Biochemist: The target is acetolactate synthase from Gammaproteobacteria: MTQHTLTIQATSRPELLERVLRITRHRGFMVKQFSMAHSEDCQSVDIEVTVDSERPISALYHQLDKLWDVNGVTILEQQQKQQISA

The starting nanobody is: EVQLVESGGGVVQPGGSLRLSCAASGFTFSYNVMSWVRQAPGKGPEWVSWINNRGDRTFYADSVKGRFTISRDNSKNTLYLQMNSLRPEDTALYYCATDNPYFGRIYSSSQGTLVTVSS

Structure prediction before any mutation:
Amino acid sequence: MTQHTLTIQATSRPELLERVLRITRHRGFMVKQFSMAHSEDCQSVDIEVTVDSERPISALYHQLDKLWDVNGVTILEQQQKQQISA
Amino acid sequence: EVQLVESGGGVVQPGGSLRLSCAASGFTFSYNVMSWVRQAPGKGPEWVSWINNRGDRTFYADSVKGRFTISRDNSKNTLYLQMNSLRPEDTALYYCATDNPYFGRIYSSSQGTLVTVSS
């Protein structure tokens, strides 16, 4: 199990949140944390999601990046010195 | 490890231009949305501009629209900020970041390069 955090910047659509979560689960990633905020004019949304999986994070990244509503996706590094933090 | 190293700062007269660069290493640059953030003396950080992972969407703070242009070259792992028509109020420490601009959260950032606009 490897933990990853992604940020997603997207156009606000009624089903966007459900679509993001459905893709995440369907691709075998377990959601550990999830945050969402709309812009002040409610036309844009930022999502931050932390997931666990045995699958490479690139699989989820590419599926989310393909969505026409999604304007940007970032994969954040979770651990850079894992042996130091134990 | 994530490293962001910026360059291109300096002293320039009002109305002048500067181009900032940010060299990235230690992560997959093309998987990251990138931002420029500035902090003027005695003020809090101000988000300046944001560019998506592919470079086809950009956003600007109202204070810099029409004067600043963000760009990236994913083949060189480099982020750019073209600053034109500089004003004294643009004087600040400028740094590049991986962040979430809507949450105001910076995940990684450079140390910054000073831009001073004065006669």

Structural biologist: Every structure and outcome here comes from computed predictions of the interface, not from measurement.

Biochemist: Numbering each chain sequentially, what is the verdict on changing the binder's Asn100 to Ala and Tyr107 to Trp?

Structural biologist: Predicted to be beneficial. The starting nanobody has no reliable placement on the target, but now Ala100 rests against target Gln9 and Trp107 against target Gln83. Added nonpolar surface may help, though neither replacement can be credited alone. This becomes the parent sequence.

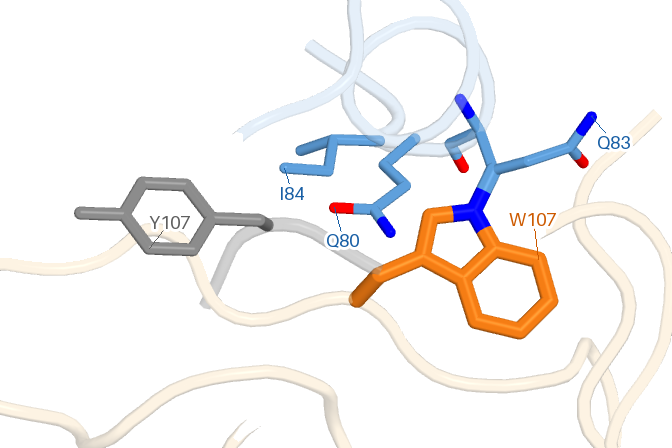
Tyr107 to Trp near target Gln80, Gln83 and Ile84, with the old side chain gray, the new one orange and target residues blue. Dashes in these pictures mark polar contacts in a single prediction; the description keeps to bonds found in a majority of the models.

Biochemist: How do Phe27 to Asn, Val33 to Ser and Trp50 to Tyr alter recognition of the target?

Structural biologist: Predicted recognition worsens greatly, so the parent sequence stays. Phe27 has no steady contact there, but Val33 lies against target Gly72, its backbone bonding to Thr74, and Trp50 meets target Gln9. The variant has no dependable pose, perhaps because smaller, more polar residues cover this strand surface poorly.

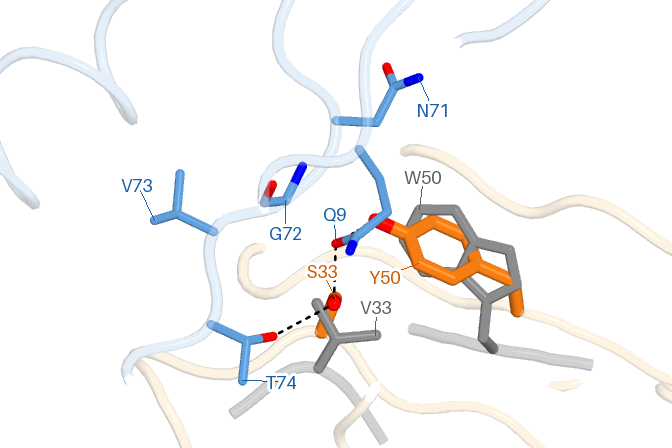
Val33 to Ser and Trp50 to Tyr, with target Gln9, Gly72 and Thr74.

Biochemist: What is the expected effect of Phe27 to Tyr with Tyr31 to Arg?

Structural biologist: They are expected to diminish binding and are dropped. Tyr31 nestles against target Tyr61 and Ile75, sharing a backbone hydrogen bond with the latter. Charged, flexible arginine may suit that hydrophobic patch less well, but the variant's placement is too uncertain to tell.

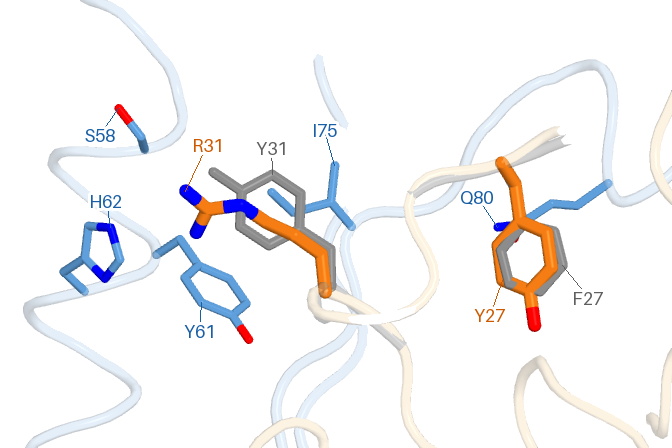
Tyr31 to Arg and Phe27 to Tyr, with target Tyr61, Ile75 and Gln80.

Biochemist: How would Asn53 to Gln, Trp107 to Tyr and Ser108 to Arg change the interaction?

Structural biologist: They would strengthen it greatly, by prediction. Asn53 only hydrogen-bonds to target Tyr61. The longer Gln53 also bonds to target Asp65 and the Val73 backbone, while pressing against Tyr61 and Val73.

Back as tyrosine, residue 107 trades target Gln83 for Thr7 and Leu76, and hydrogen-bonds to Glu48. Where Ser108 has no steady partner, Arg108 lies along target Gln80 and bonds to Gln82 and the Gln79 backbone. Elsewhere, binder Val2 and Gly26 reach target Gln79, and binder Tyr102 meets target Ser44. Longer polar side chains plausibly bridge gaps here, and all three replacements enter the parent sequence.

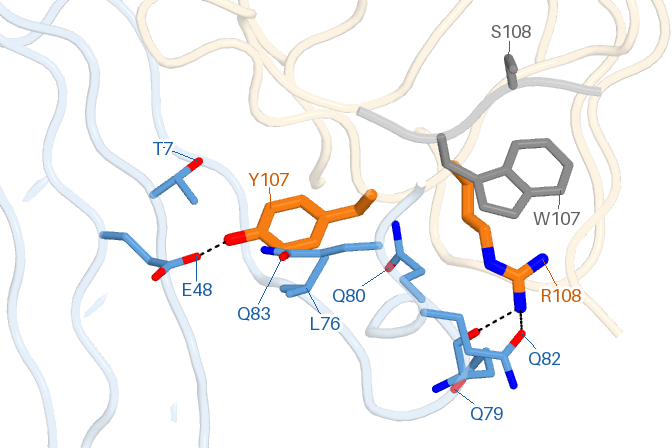
Trp107 to Tyr and Ser108 to Arg, with target Thr7, Glu48, Leu76, Gln79 and Gln82.

Biochemist: Verdict on Phe27 to Gly and Ile106 to Arg?

Structural biologist: Strongly detrimental in the prediction, so neither is kept. Phe27 now leans on target Gln80, while Ile106 only grazes target Gln83 and Ile84. The variant finds no clear position. Glycine removes the ring and may loosen its loop, though the added charge could also matter.

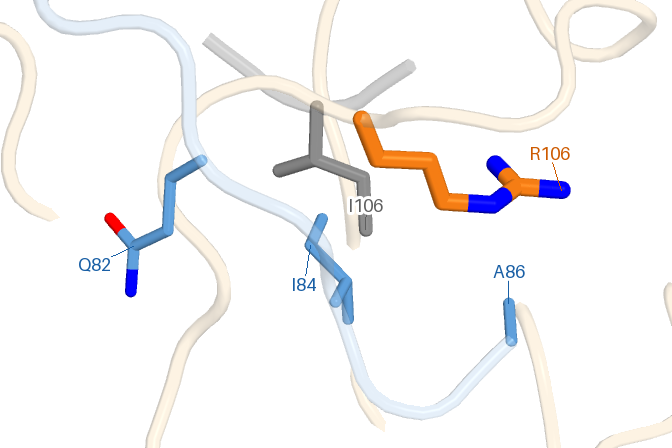
Ile106 to Arg, with target Gln82, Ile84 and Ala86.

Biochemist: How does recognition respond to Thr28 to Tyr and Gln53 to Asn?

Structural biologist: It is predicted to worsen sharply, leaving no trustworthy pose, and the parent sequence stands. Thr28 hydrogen-bonds to target Glu77 through both backbone and side chain. Tyrosine would put its hydroxyl much farther out, while the shorter asparagine may fit less snugly against target Tyr61 and Val73.

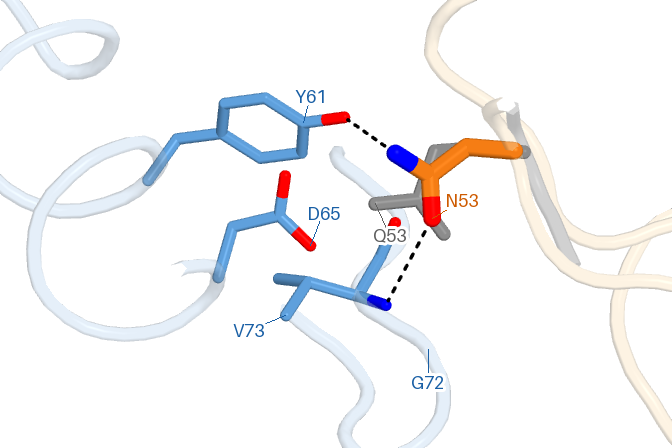
Gln53 to Asn, with target Tyr61, Asp65 and Val73.

Biochemist: What should I expect from Gln53 to His, Arg105 to Asn and Arg108 to His?

Structural biologist: Much weaker predicted binding, so this step is discarded. Arg105 forms a salt bridge with target Glu48, which neutral asparagine cannot replace. The histidines may lack the reach of Gln53 toward target Asp65 and of Arg108 toward target Gln79 and Gln82. No convincing complex emerges.

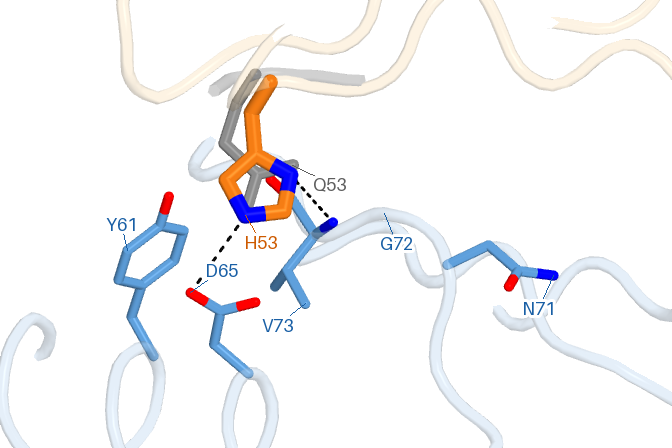
Gln53 to His, with target Tyr61, Asp65 and Val73.

Biochemist: How would Trp50 to Tyr, Gln53 to Val and Tyr102 to Glu change the interaction?

Structural biologist: They would weaken it severely as modelled, leaving the pose unresolved, and are set aside. Trp50 covers target Gln9 and Asn71, and Tyr102 covers target Ser44 and Asp46. Glutamate may be repelled by that aspartate, tyrosine offers less surface than tryptophan, and valine cannot make Gln53's side-chain hydrogen bonds.

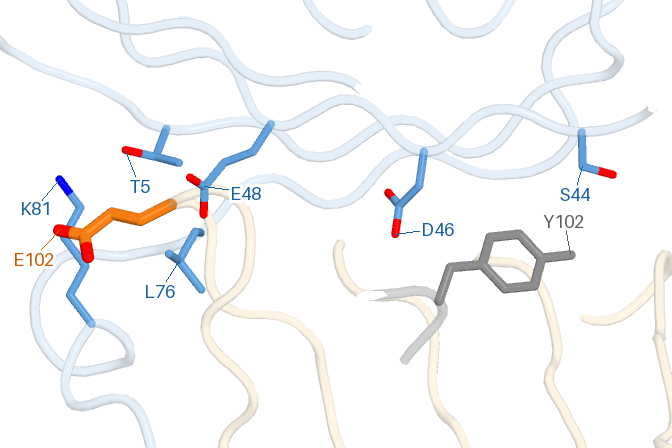
Tyr102 to Glu, with target Ser44, Asp46 and Glu48.

Biochemist: Verdict on Val33 to Ala and Phe103 to Leu?

Structural biologist: Computed to be beneficial, and both join the parent sequence. Ala33 gives up valine's contact with target Gly72 but keeps the backbone bond to Thr74. Phe103 sits on target Met36, Ala37 and Asp46; leucine keeps these and adds Ser35, Ile47 and Glu48, suggesting that a branched chain fits these strands better than a flat ring.

Binder Trp50, Ala100 and Tyr102 gain contact with target Gly72, Asp46 and Ala37, respectively. Hydrogen bonds from binder Gly26 to target Gln79 and binder Arg57 to target Val70 disappear.

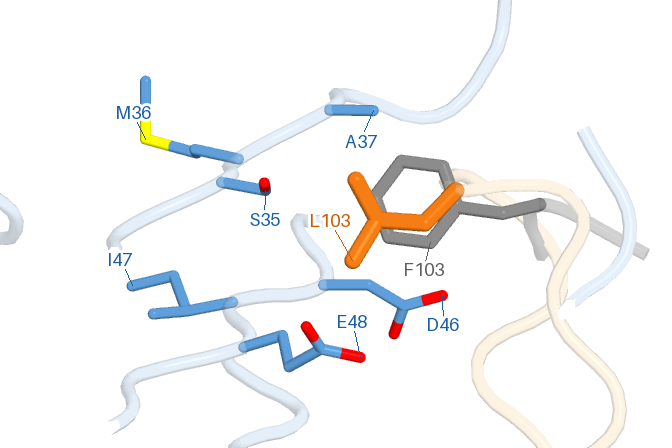
Phe103 to Leu, with target Ser35 through Ala37 and Asp46 through Glu48.

Biochemist: How do Asn32 to Pro, Tyr107 to Asn and Arg108 to Asn alter recognition?

Structural biologist: Modelled recognition worsens greatly, with no settled placement, so none is retained. Asn32 touches target Thr74 and bonds to Gln80. Tyr107 spans target Thr7, Glu48, Leu76 and Ile84, and Arg108 bonds to the target's Gln79 backbone. The asparagines are probably too short to substitute, and proline may distort its loop.

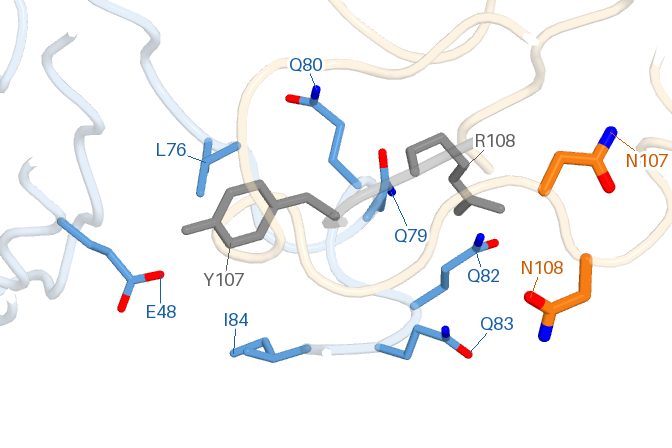
Tyr107 to Asn and Arg108 to Asn, with target Glu48, Leu76, Gln79 and Ile84.

Biochemist: What is the expected effect of Ala33 to Val, Gln53 to Asn and Gly104 to Arg?

Structural biologist: Binding is expected to fall steeply, and the parent sequence stays. Val33 regains target Gly72. Asn53 keeps glutamine's hydrogen bonds but loses its packing against target Tyr61 and Val73, hinting that close fit matters too. Gly104 skims target Ser85 and Ala86, whereas Arg104 finds no lasting partner. Binder Phe27 also loses its contact with target Gln80, binder Asn32 its hydrogen bond there, and binder Thr28 its backbone bond to target Glu77.

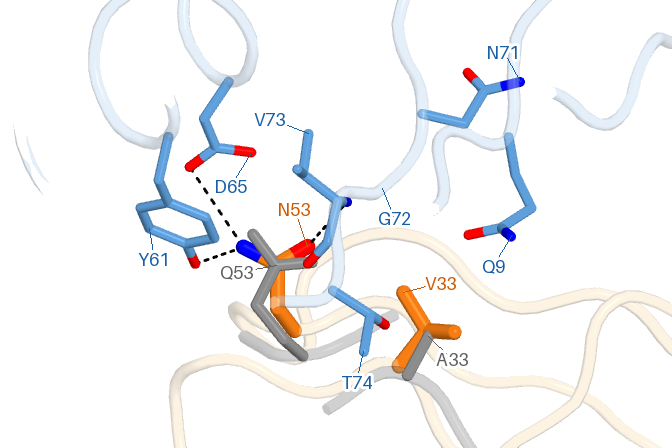
Gln53 to Asn and Ala33 to Val, with target Tyr61, Asp65, Gly72, Val73 and Thr74.

Biochemist: How would Asn52 to Phe and Gln53 to Tyr change the interaction?

Structural biologist: They would weaken it greatly, according to the prediction, and are dropped. Asn52 hydrogen-bonds to the backbone of target Asn71, beside the network around binder Gln53. Bulky rings may crowd this polar site, although the variant cannot be placed reliably.

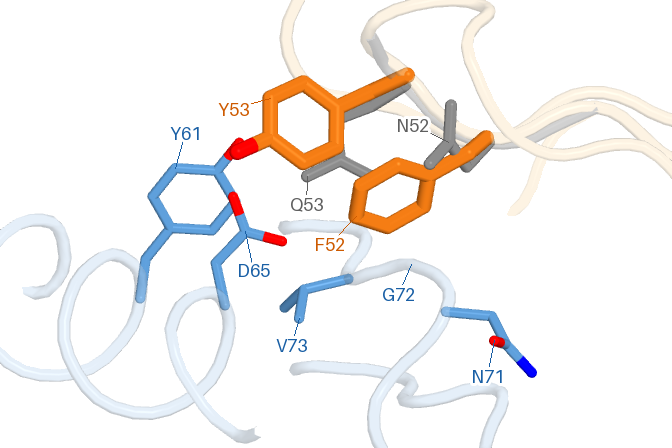
Gln53 to Tyr and Asn52 to Phe, with target Tyr61, Asp65 and Asn71.

Biochemist: Verdict on Tyr102 to Asp and Gly104 to Pro?

Structural biologist: Predicted to be highly detrimental, with no credible pose, so neither carries forward. Tyr102 now spreads over target Ala37 through Ser39 and Ser44 through Asp46, its backbone bonding to Asp46. Aspartate sacrifices the ring and, like glutamate earlier, may repel that acid. Proline could also restrict a loop shape that glycine permits.

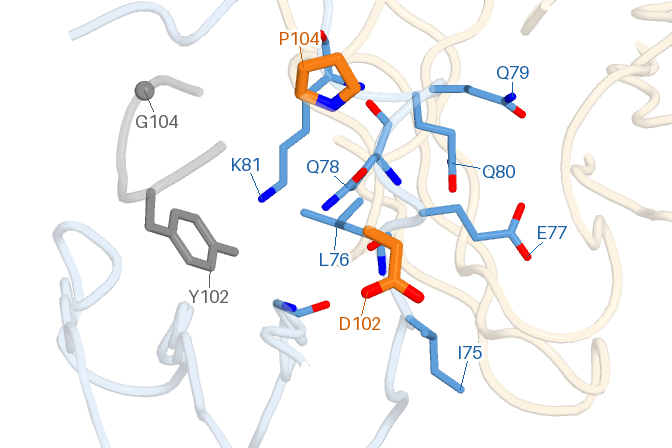
Tyr102 to Asp and Gly104 to Pro, with target Thr5 and Ile75 through Lys81.

Biochemist: What happens to recognition with Gln53 to Leu and Arg105 to Leu?

Structural biologist: It worsens drastically in the prediction, and the parent sequence is unchanged. Arg105 bonds to target Ser35 and lies against Glu48, forming their salt bridge. Leucine can supply neither these polar links nor those of Gln53, which may explain why no well-defined complex appears.

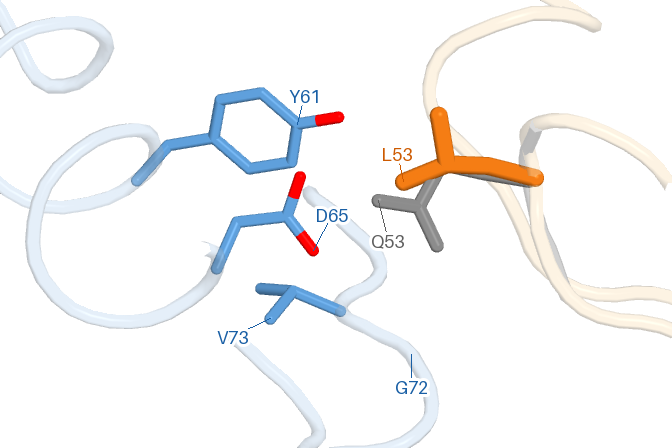
Gln53 to Leu, with target Tyr61, Asp65 and Val73.

Biochemist: What effect is expected from Asn32 to His, Ile106 to Phe and Arg108 to Ser?

Structural biologist: A large drop in predicted binding, so the step is rejected. Histidine may not fit Asn32's place by target Thr74 and Gln80, and serine probably cannot reach target Gln79. Ile106 only brushes target Gln83 through Ser85, and with the new pose uncertain, the contacts leave phenylalanine's role unexplained.

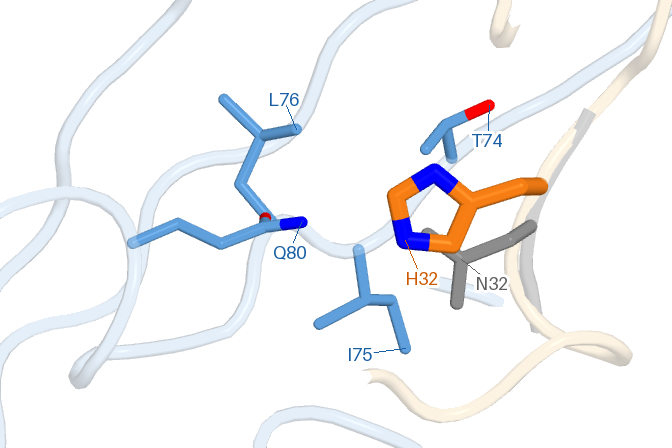
Asn32 to His, with target Thr74 and Gln80.

Biochemist: How would Pro101 to Lys and Arg105 to Thr change the interaction?

Structural biologist: They would weaken the modelled interaction greatly and are not kept. Lys101 gains a backbone hydrogen bond to target Asp46, which proline hardly touches. But Thr105 loses arginine's links to target Ser35 and Glu48, merely grazing Gln83 and Ile84. Binder Ala100 also leaves target Asp46, and binder Tyr102 leaves target Val45. The missing salt bridge is a plausible cause, as is a loop loosened without proline.

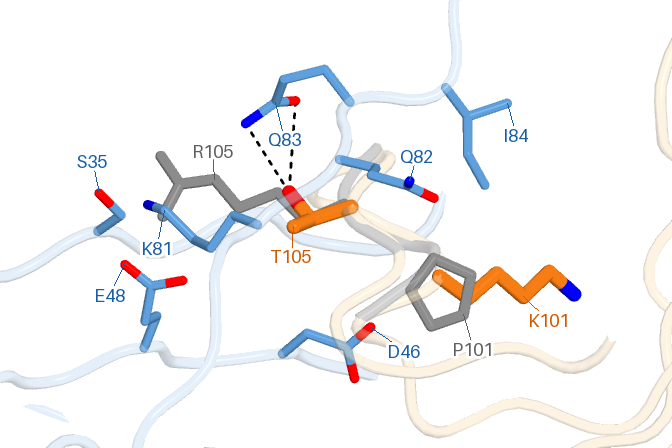
Arg105 to Thr and Pro101 to Lys, with target Ser35, Asp46 and Glu48.

Biochemist: Verdict on Ala33 to Ser and Tyr107 to Gln?

Structural biologist: Strongly detrimental by prediction, with no secure placement, so the parent sequence holds. Ala33 bonds to target Thr74 through its backbone, which serine could also do. Glutamine might still bond to target Glu48, but lacks the ring that lies against target Thr7, Leu76 and Ile84. Either replacement could contribute.

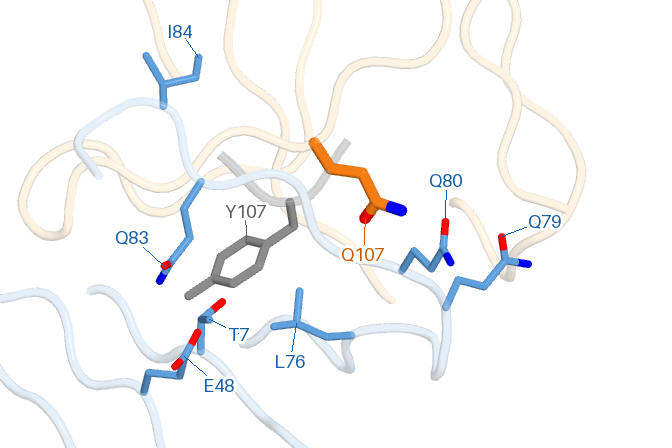
Tyr107 to Gln, with target Thr7, Glu48, Leu76 and Ile84.

Biochemist: Which design is best overall?

Structural biologist: The one carrying Val33 to Ala, Asn53 to Gln, Asn100 to Ala, Phe103 to Leu and Ser108 to Arg. Its predicted interface is confident and far better than at the start: EVQLVESGGGVVQPGGSLRLSCAASGFTFSYNAMSWVRQAPGKGPEWVSWINQRGDRTFYADSVKGRFTISRDNSKNTLYLQMNSLRPEDTALYYCATDAPYLGRIYRSSQGTLVTVSS

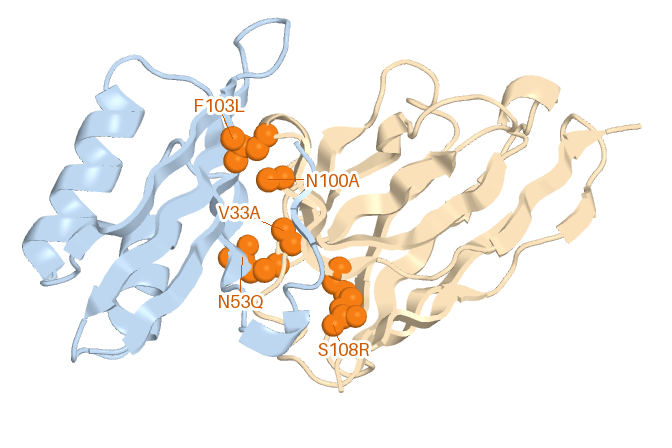
The final complex, target pale blue and binder pale orange, with side chains that differ from the start as orange spheres.

Biochemist: What does this target want from a binder?

Structural biologist: The predictions favor a binder loop that covers the target's strands around Asp46 and Glu48, with small Ala100, aromatic Tyr102, branched Leu103, positive Arg105 and the ring and hydroxyl of Tyr107. At binder position 53 they favor glutamine, which combines packing and hydrogen bonding among target Tyr61, Asp65 and Val73. Beside it, binder Trp50 and Asn52 engage target Asn71, and binder Arg54 pairs with target Asp65. Binder Phe27, Thr28, Tyr31, Asn32, Ala33 and the long Arg108 hold the target stretch from Thr74 to Gln80 through ring contacts and hydrogen bonds, many involving backbone.

Because the replacements come in groups, these preferences are inferences. Still, the predictions disfavor acids at binder position 102, losing the charge at 105, exchanging glutamine at 53, and trading the contacting rings or Arg108 for small or short polar side chains.